# Reshaping a minibinder against lipoprotein LpqN

The starting design was a 64-residue minibinder aimed at lipoprotein LpqN from an unclassified Brachybacterium. All structures and binding effects here came from computation, not experiment.

Target sequence, possibly a single domain: MQLAVAQPRVDGRFRANVVVTVQRFGPEFTLEAARAGLEQRKASLPELEELGTGEIEIEGTTWIASEYGYTQPGRPTVVQAARYAVIDRGGVAADVLEIVGSCGAESADEEIETVRAIQDSLQLTLD

Starting binder: GPRLIFPPPLPPGAEVELREDEVIARQDGRTVRLKVPSDPWDFVGVVDSPEERRRFLERVRSES

Predicted structure:
């Protein structure tokens, strides 16, 4: 399942957005596997600028959190805030939560706090 | 509240509820809830597969 919210379109401006992805994996999938996937993805991004990577705790859940910028040729620089959590399902599965907020670098000082607030508000109820 | 602006068809068994400052999506025994500022942020949609994520994000970003 992937869910997206975004700002209204404004011509000439990157449309800030937040995308949530929920996927079920086998029980062997770990937060460190999610970290490895994130680092591999970042390594493929053009003109990557690391802004910070670490762990955060939100309502008792540990998330990998990484903020970075990247620039595709001929495109505006994008700032992303990516967060990953892995929820163990009693040893039978792992539910992986990914929430990625994105905004244009030229508007990040106005928009990144709202992106983070949306990310912080995420609640997931699992069966 | 968040508005539906480019609704793809919902995936089978998916339900979405839009409230004044929230989006609630349900599928396959999972409920995702986000608090979203109503007056610039809009609900764009739900997609079911990783392969569609790229096209979905391009639609979110490039439609004007």
């Amino acid at each position: 399942m992937q869910l997206a919210v975004a700002q209204p379109r404004v011509d000439g401006r990157f449309r800030a957005n937040v995308v949530v992805t929920v996927q079920r994996f086998g029980p062997e999938f770990t937060l460190e596997a999610a970290r490895a996937g994130l680092e591999q993805r970042k390594a493929s991004l053009p003109e990557l600028e690391e802004l910070g990577t670490g762990e955060i705790e939100i309502e008792g859940t540990t998330w990998i959190a990484s903020e970075y910028g990247y620039t595709q040729p001929g495109r505006p620089t994008v700032v992303q805030a990516a967060r990953y959590a892995v929820i163990d399902r009693g040893g039978v599965a792992a539910d992986v939560l990914e929430i990625v907020g994105s905004c244009g670098a030229e508007s990040a000082d106005e928009e990144i706090e709202t992106v983070r607030a949306i990310q912080d508000s995420l609640q997931l109820t699992l069966d | 509240g968040p508005r539906l602006i480019f609704p793809p068809p919902l995936p089978p068994g998916a339900e979405v509820e839009l409230r004044e400052d929230e989006v609630i999506a349900r599928q396959d025994g999972r409920t995702v809830r986000l608090k979203v500022p109503s007056d610039p942020w809009d609900f764009v949609g739900v997609v079911d597969s990783p392969e569609e994520r790229r096209r979905f994000l391009e639609r979110v970003r490039s439609e004007s």

The binder sat with two strands paired to the target's backbone. Its third strand ran along target residues Q123 to T125, and its fourth along Q2 to A6. Its side chains covered a greasy patch around target L3, V5, V20 and I118, while its helix lay over target A4, N17 and V19. Each round modified the best design so far, called the reference, and was judged against it.

## Round 1: R30D and V36R

As a result of R30D and V36R, predicted affinity fell sharply. Binder R30, on the third strand, had formed a salt bridge with target D95 and rested against V22 and L126. Binder V36, in a loop, had touched target V5. Aspartate might repel D95, and arginine would put charge on a greasy spot, but no reliable pose emerged to test either idea.

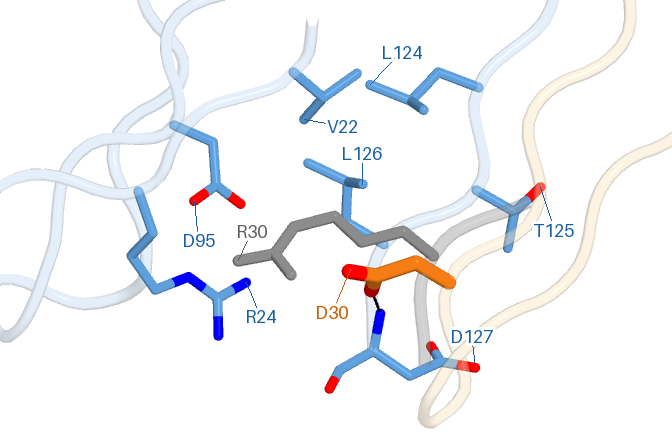
R30D near target V22, R24, D95 and L126, with the old side chain gray, the new one orange and target residues blue. Dashes in these pictures mark polar contacts in a single prediction; the description keeps to bonds found in a majority of the models.

## Round 2: R61W and S64T

The model said R61W and S64T left the interface about as strong as before. Near the binder's C-terminus, R61 had only grazed the target and S64 had made no lasting contact. Both replacements reached target F14, and T64 also met R13, while binder L57 lost target V19. Extra contact at this edge apparently bought little, and the reference stayed.

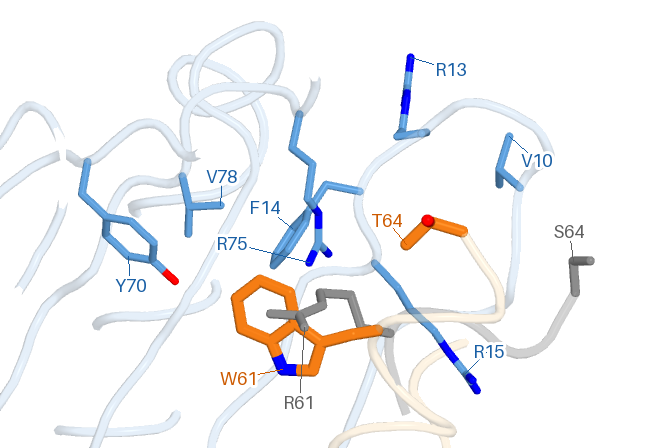
R61W and S64T with target R13, F14, R15 and R75.

## Round 3: A25D, K35E and L57Y

The binder was changed by A25D, K35E and L57Y, and a large impairment of predicted binding followed. Binder A25, on the second strand, had touched target L3, K35 had hydrogen-bonded to target S121, and the helix's L57 had met target V19. Aspartate beside a leucine is a plausible liability, but the variant's placement was too uncertain to assign blame.

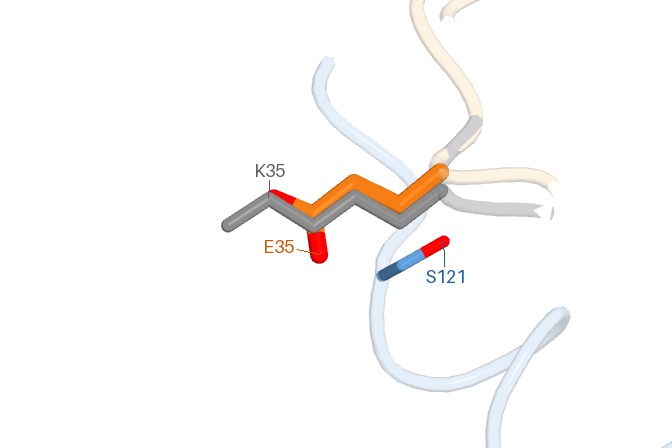
K35E beside target S121.

## Round 4: F6L and W41F

With F6L and W41F, predicted affinity was neither gained nor lost. Binder L6 gave up the phenylalanine's loop contact with target R9. On the fourth strand, F41 kept most of the tryptophan's neighbors, including target V5, A16, N17 and I118, but lost V18 and V115. A smaller aromatic ring seemed adequate here, though neither substitution was carried forward.

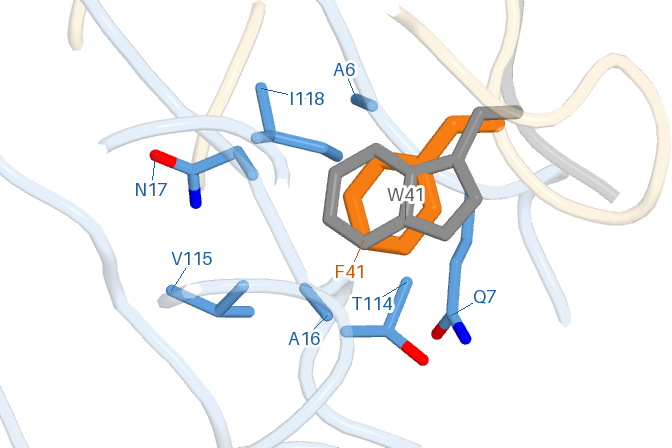
W41F among target A6, Q7, A16, N17 and I118.

## Round 5: W41R, R53G and R61S

The model said W41R, R53G and R61S weakened the interface. Binder R41 abandoned the tryptophan's pocket and merely brushed target Q7. In the helix, G53 largely lost target Q2, and S61 remained peripheral. Since phenylalanine had been tolerated at 41, losing the ring is a likely cause, although glycine can also loosen a helix.

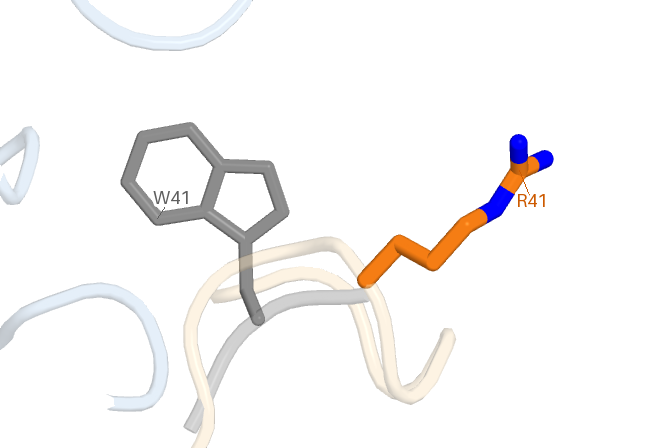
W41R, with the old binder laid onto the new pose and no target residue close enough to draw.

## Round 6: F6E and V32E

The binder received F6E and V32E, and predicted binding suffered. No dependable pose was found. Binder F6 had lost its contact with target R9 in round 4 without evident harm, so suspicion falls more on V32. That third-strand valine had sat against target M1 and L3, which offer a glutamate little compensation for shedding water.

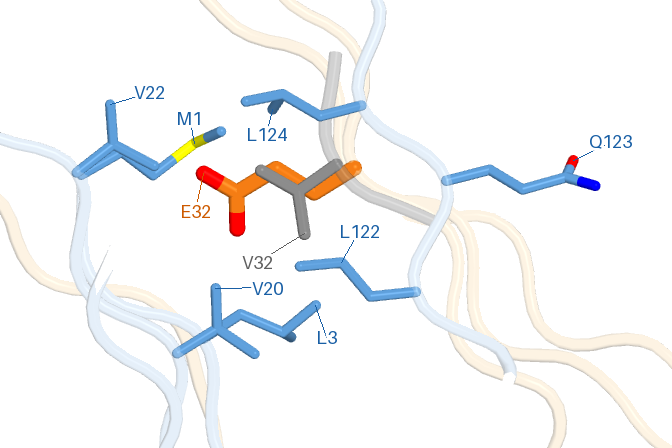
V32E near target M1, L3, V20 and L124.

## Round 7: L34E and F43I

As a result of L34E and F43I, much of the predicted affinity was lost, and the model could not place the binder confidently. Binder L34 had nestled among target L3, V20, I118 and L122, and F43 had also touched L3. Burying an acid in that hydrophobic cluster probably cost more than the milder change to isoleucine, but they were not tested separately.

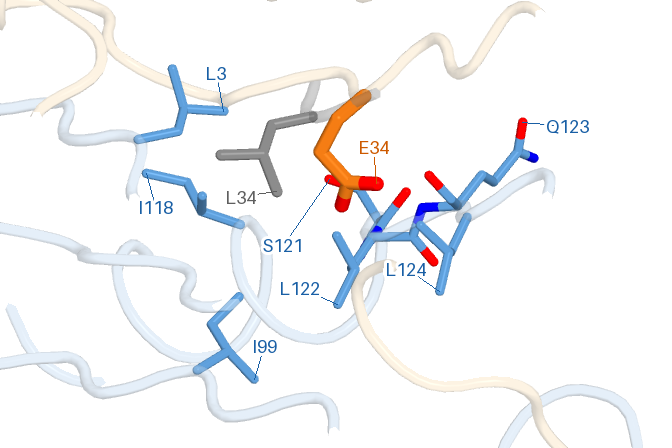
L34E near target L3, I118 and L122, with the variant laid onto the earlier design's pose.

## Round 8: Q27L and D42V

The model said Q27L and D42V strengthened the interface. On the binder's second strand, L27 settled against target M1, which glutamine had hardly reached. Binder V42 kept the backbone hydrogen bond to target A6, and binder V32 and V36 picked up target V20 and I118. Leucine suits a methionine neighbor and valine favors strands, so either could have helped. This became the reference.

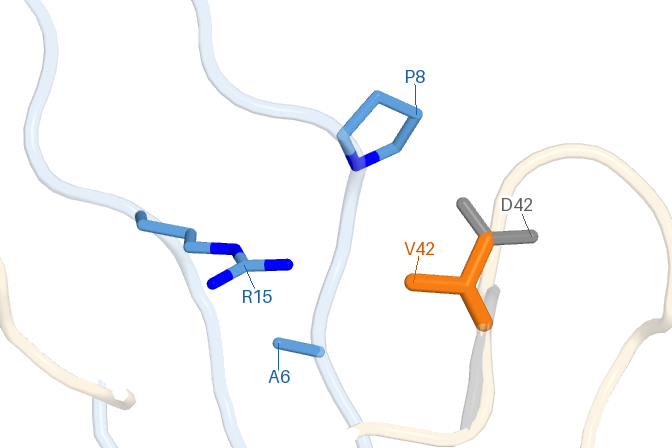
D42V with target A6, P8 and R15.

## Round 9: L34A, W41G and R53A

The binder was changed by L34A, W41G and R53A, and predicted binding dropped steeply. Binder A34 only skimmed target I118 and L122, G41 left the aromatic pocket, and A53 barely reached target Q2. The backbone bond to target A6 also moved from binder V42 to F43. Stripping large side chains from the hydrophobic patch probably left it poorly filled.

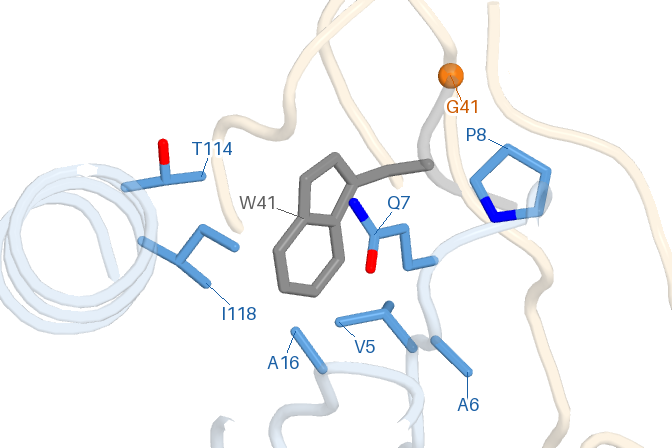
W41G near target V5, Q7, P8, A16 and I118.

## Round 10: V47K and D48I

With V47K and D48I, affinity was predicted to fall. In the loop after the binder's fourth strand, K47 kept the backbone pairing with target Q2, but I48 could not replace the aspartate's hydrogen bond to the backbone of target M1. Binder V46 also lost target L3. A new salt bridge between binder R53 and target E98 apparently did not compensate.

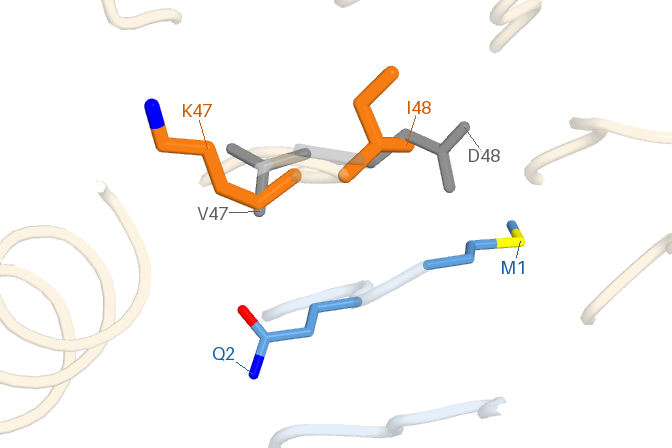
V47K and D48I beside target M1 and Q2.

## Round 11: A25V and K35R

The model said A25V and K35R made the interface stronger. Binder V25 still touched target L3, and R35 kept the lysine's hydrogen bond and packing with target S121. Elsewhere, binder L34 and F43 lost target L3, so the contacts do not explain the gain. Valine's preference for strands is one possibility. Both substitutions entered the reference.

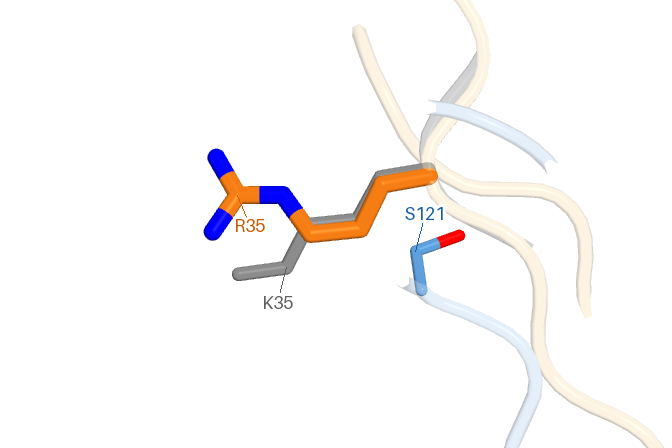
K35R beside target S121.

## Round 12: G29A and F56A

The binder received G29A and F56A, and what followed was a severe loss of predicted binding. In the binder's loop, A29 kept its backbone bond with target D127 and added some packing there. In the helix, F56 had covered target Q2, L3 and A4, whereas alanine made no stable contact. The missing ring is the likelier cause, though replacing a loop glycine can add strain.

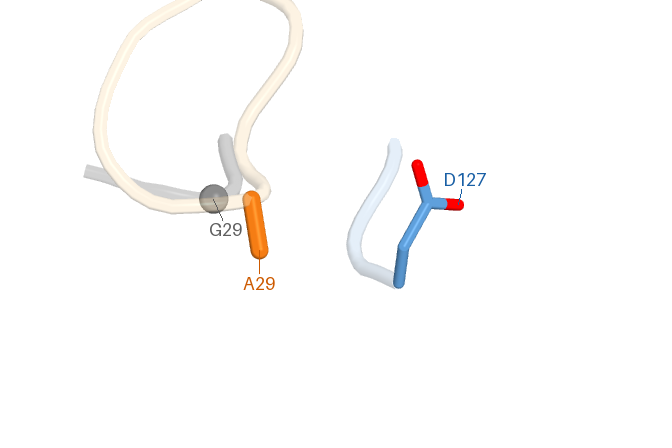
G29A beside target D127.

## Round 13: P40S, V44F and E52D

As a result of P40S, V44F and E52D, predicted affinity rose. The pose shifted, with binder F44 meeting target M1 where valine had lain along A4 to A6. Binder S40 lost the proline's contact with target P8, while D52 gained a hydrogen bond to target Q2.

The fourth strand now paired differently, with binder W41, F43 and G45 bonding to the backbones of target A6, A4 and Q2. W41 left its pocket for target P8, R9 and R15, and binder L34 regained target L3. The benefit may belong to this whole rearrangement, and the variant became the reference.

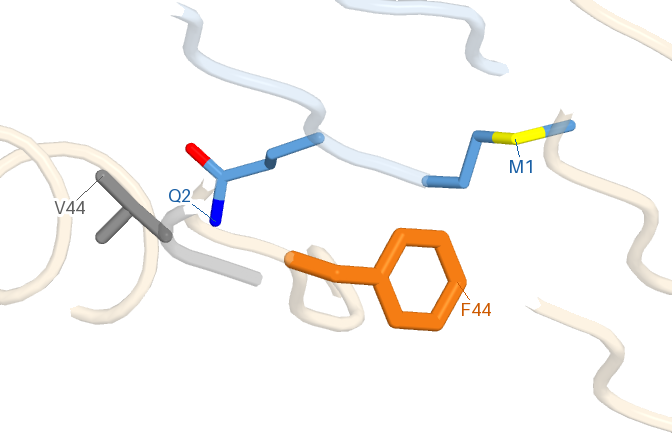
V44F near target M1 and Q2, with the old binder laid onto the new pose.

## Round 14: D39Y, F44N and E63V

The model said D39Y, F44N and E63V greatly weakened the interface. Binder Y39 lost the aspartate's contact with target P8, while V63 found target F14. Binder N44 left target M1 and paired with A4, as valine once had, and W41 lost its backbone bond to target A6. The phenylalanine may have helped hold the newer strand alignment.

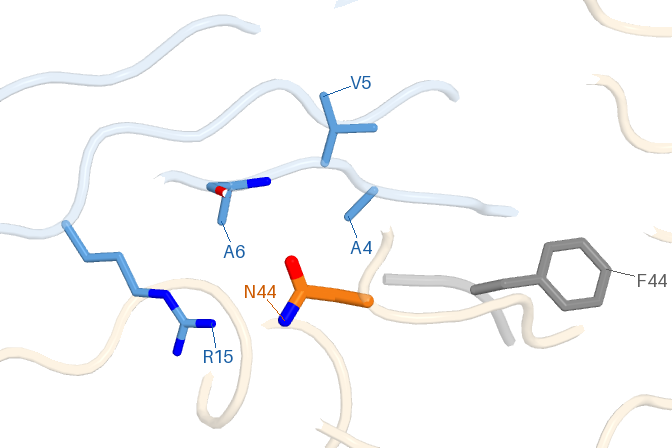
F44N near target A4, V5 and A6, with the old binder laid onto the new pose.

## Round 15: G29Y and V60N

The binder was changed by G29Y and V60N, and predicted binding was heavily impaired. Binder Y29 added hydrogen bonds to target R24 and D95, but the pose moved. In the helix, N60 lost the valine's packing on target A4 and N17 and its hydrogen bond to R15. The new polar contacts seemingly could not offset a loosened helix contact or the loss of glycine's flexibility.

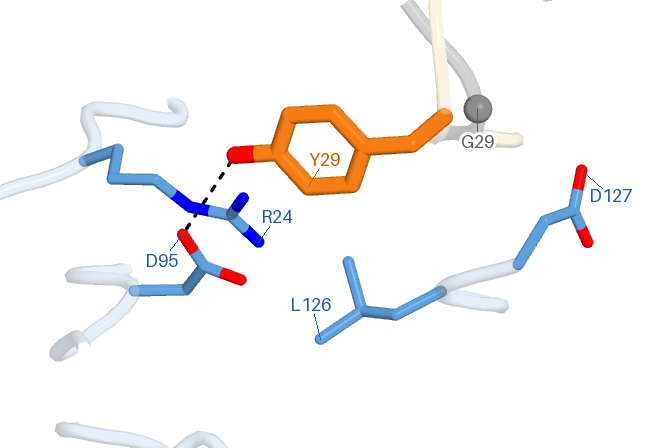
G29Y with target R24, D95, L126 and D127.

## Round 16: L34F and V36H

With L34F and V36H, predicted affinity dropped far below that of the reference. Binder F34 kept the leucine's neighbors and added target V5, while H36 traded V5 for target I118. Binder W41 again lost its backbone bond to target A6. The bulkier pair may have crowded the patch and displaced the neighboring strand.

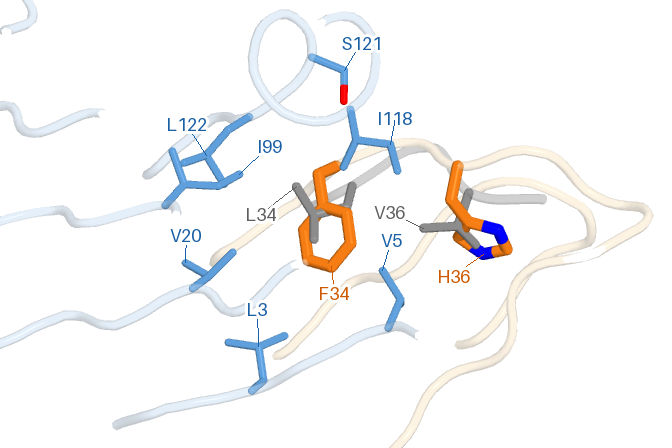
L34F and V36H among target L3, V5, V20, I118 and L122.

## Round 17: G45H, F56L and V60F

The model said G45H, F56L and V60F weakened the interface substantially. Binder H45 kept its backbone bond with target Q2. L56 still touched Q2 but lost target L3, A4 and V19, while F60 held target A4 and traded packing on N17 for a hydrogen bond. Moving the ring one turn along the helix apparently did not replace its coverage at 56.

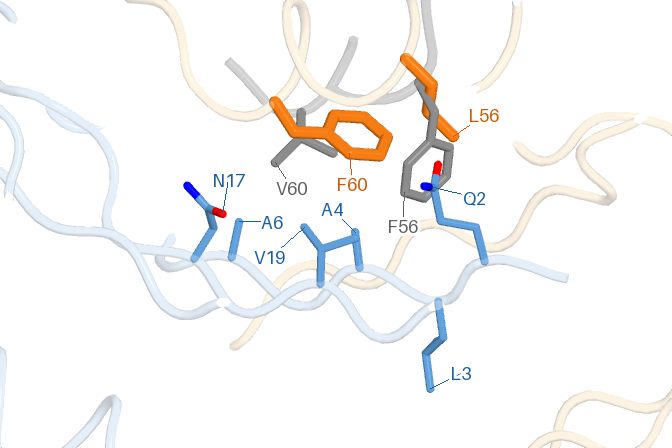
V60F and F56L near target Q2, L3, A4, N17 and V19.

## Round 18: T31G, V32P and G45H

The binder received T31G, V32P and G45H, and predicted binding declined. Binder G31 and H45 kept their backbone bonds to target T125 and Q2, and P32 extended the valine's reach from target M1 to L3, V20 and L124. However, binder G29 lost its bond to target D127, and R30 lost target M1 and V22. Glycine and proline both disfavor strands and may have distorted this one.

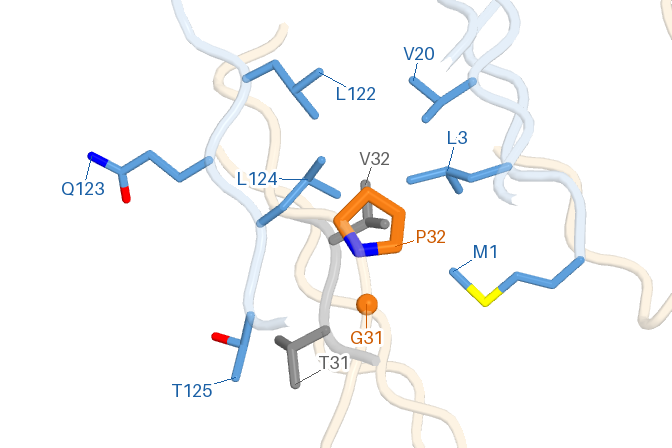
V32P and T31G near target M1, L3, V20, L124 and T125.

## What LpqN wants from a binder

The best design came from round 13 and carried A25V, Q27L, K35R, P40S, D42V, V44F and E52D. It was predicted to bind far better than the start, with a confidently modelled interface.

Final binder: GPRLIFPPPLPPGAEVELREDEVIVRLDGRTVRLRVPSDSWVFFGVVDSPEDRRRFLERVRSES

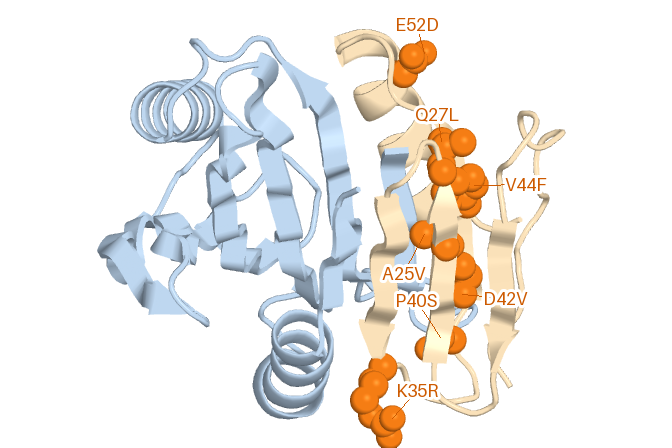
The final complex, with the target pale blue, the binder pale orange and side chains that differ from the start as orange spheres.

Because substitutions always came in groups, preferences at single positions remain inferences. The predictions favor a binder that pairs with both target strands, along Q2 to A6 and Q123 to T125, and fills the greasy surface between them. That suggests leucine at binder position 34, valine at 25, 32 and 36, and leucine at 27 and phenylalanine at 44 against target M1. An aromatic residue seems to suit binder position 41, although its partners depended on the pose.

On the binder's helix, the predictions favor F56 and a compact V60 over target A4 and its neighbors. Polar contacts fit around the rim, with binder R30 meeting target D95, R35 meeting S121 and D52 meeting Q2.

They argue against placing charges on the hydrophobic patch, shrinking binder L34 or F56, crowding positions 34 and 36, replacing G29, and putting glycine or proline into the third strand.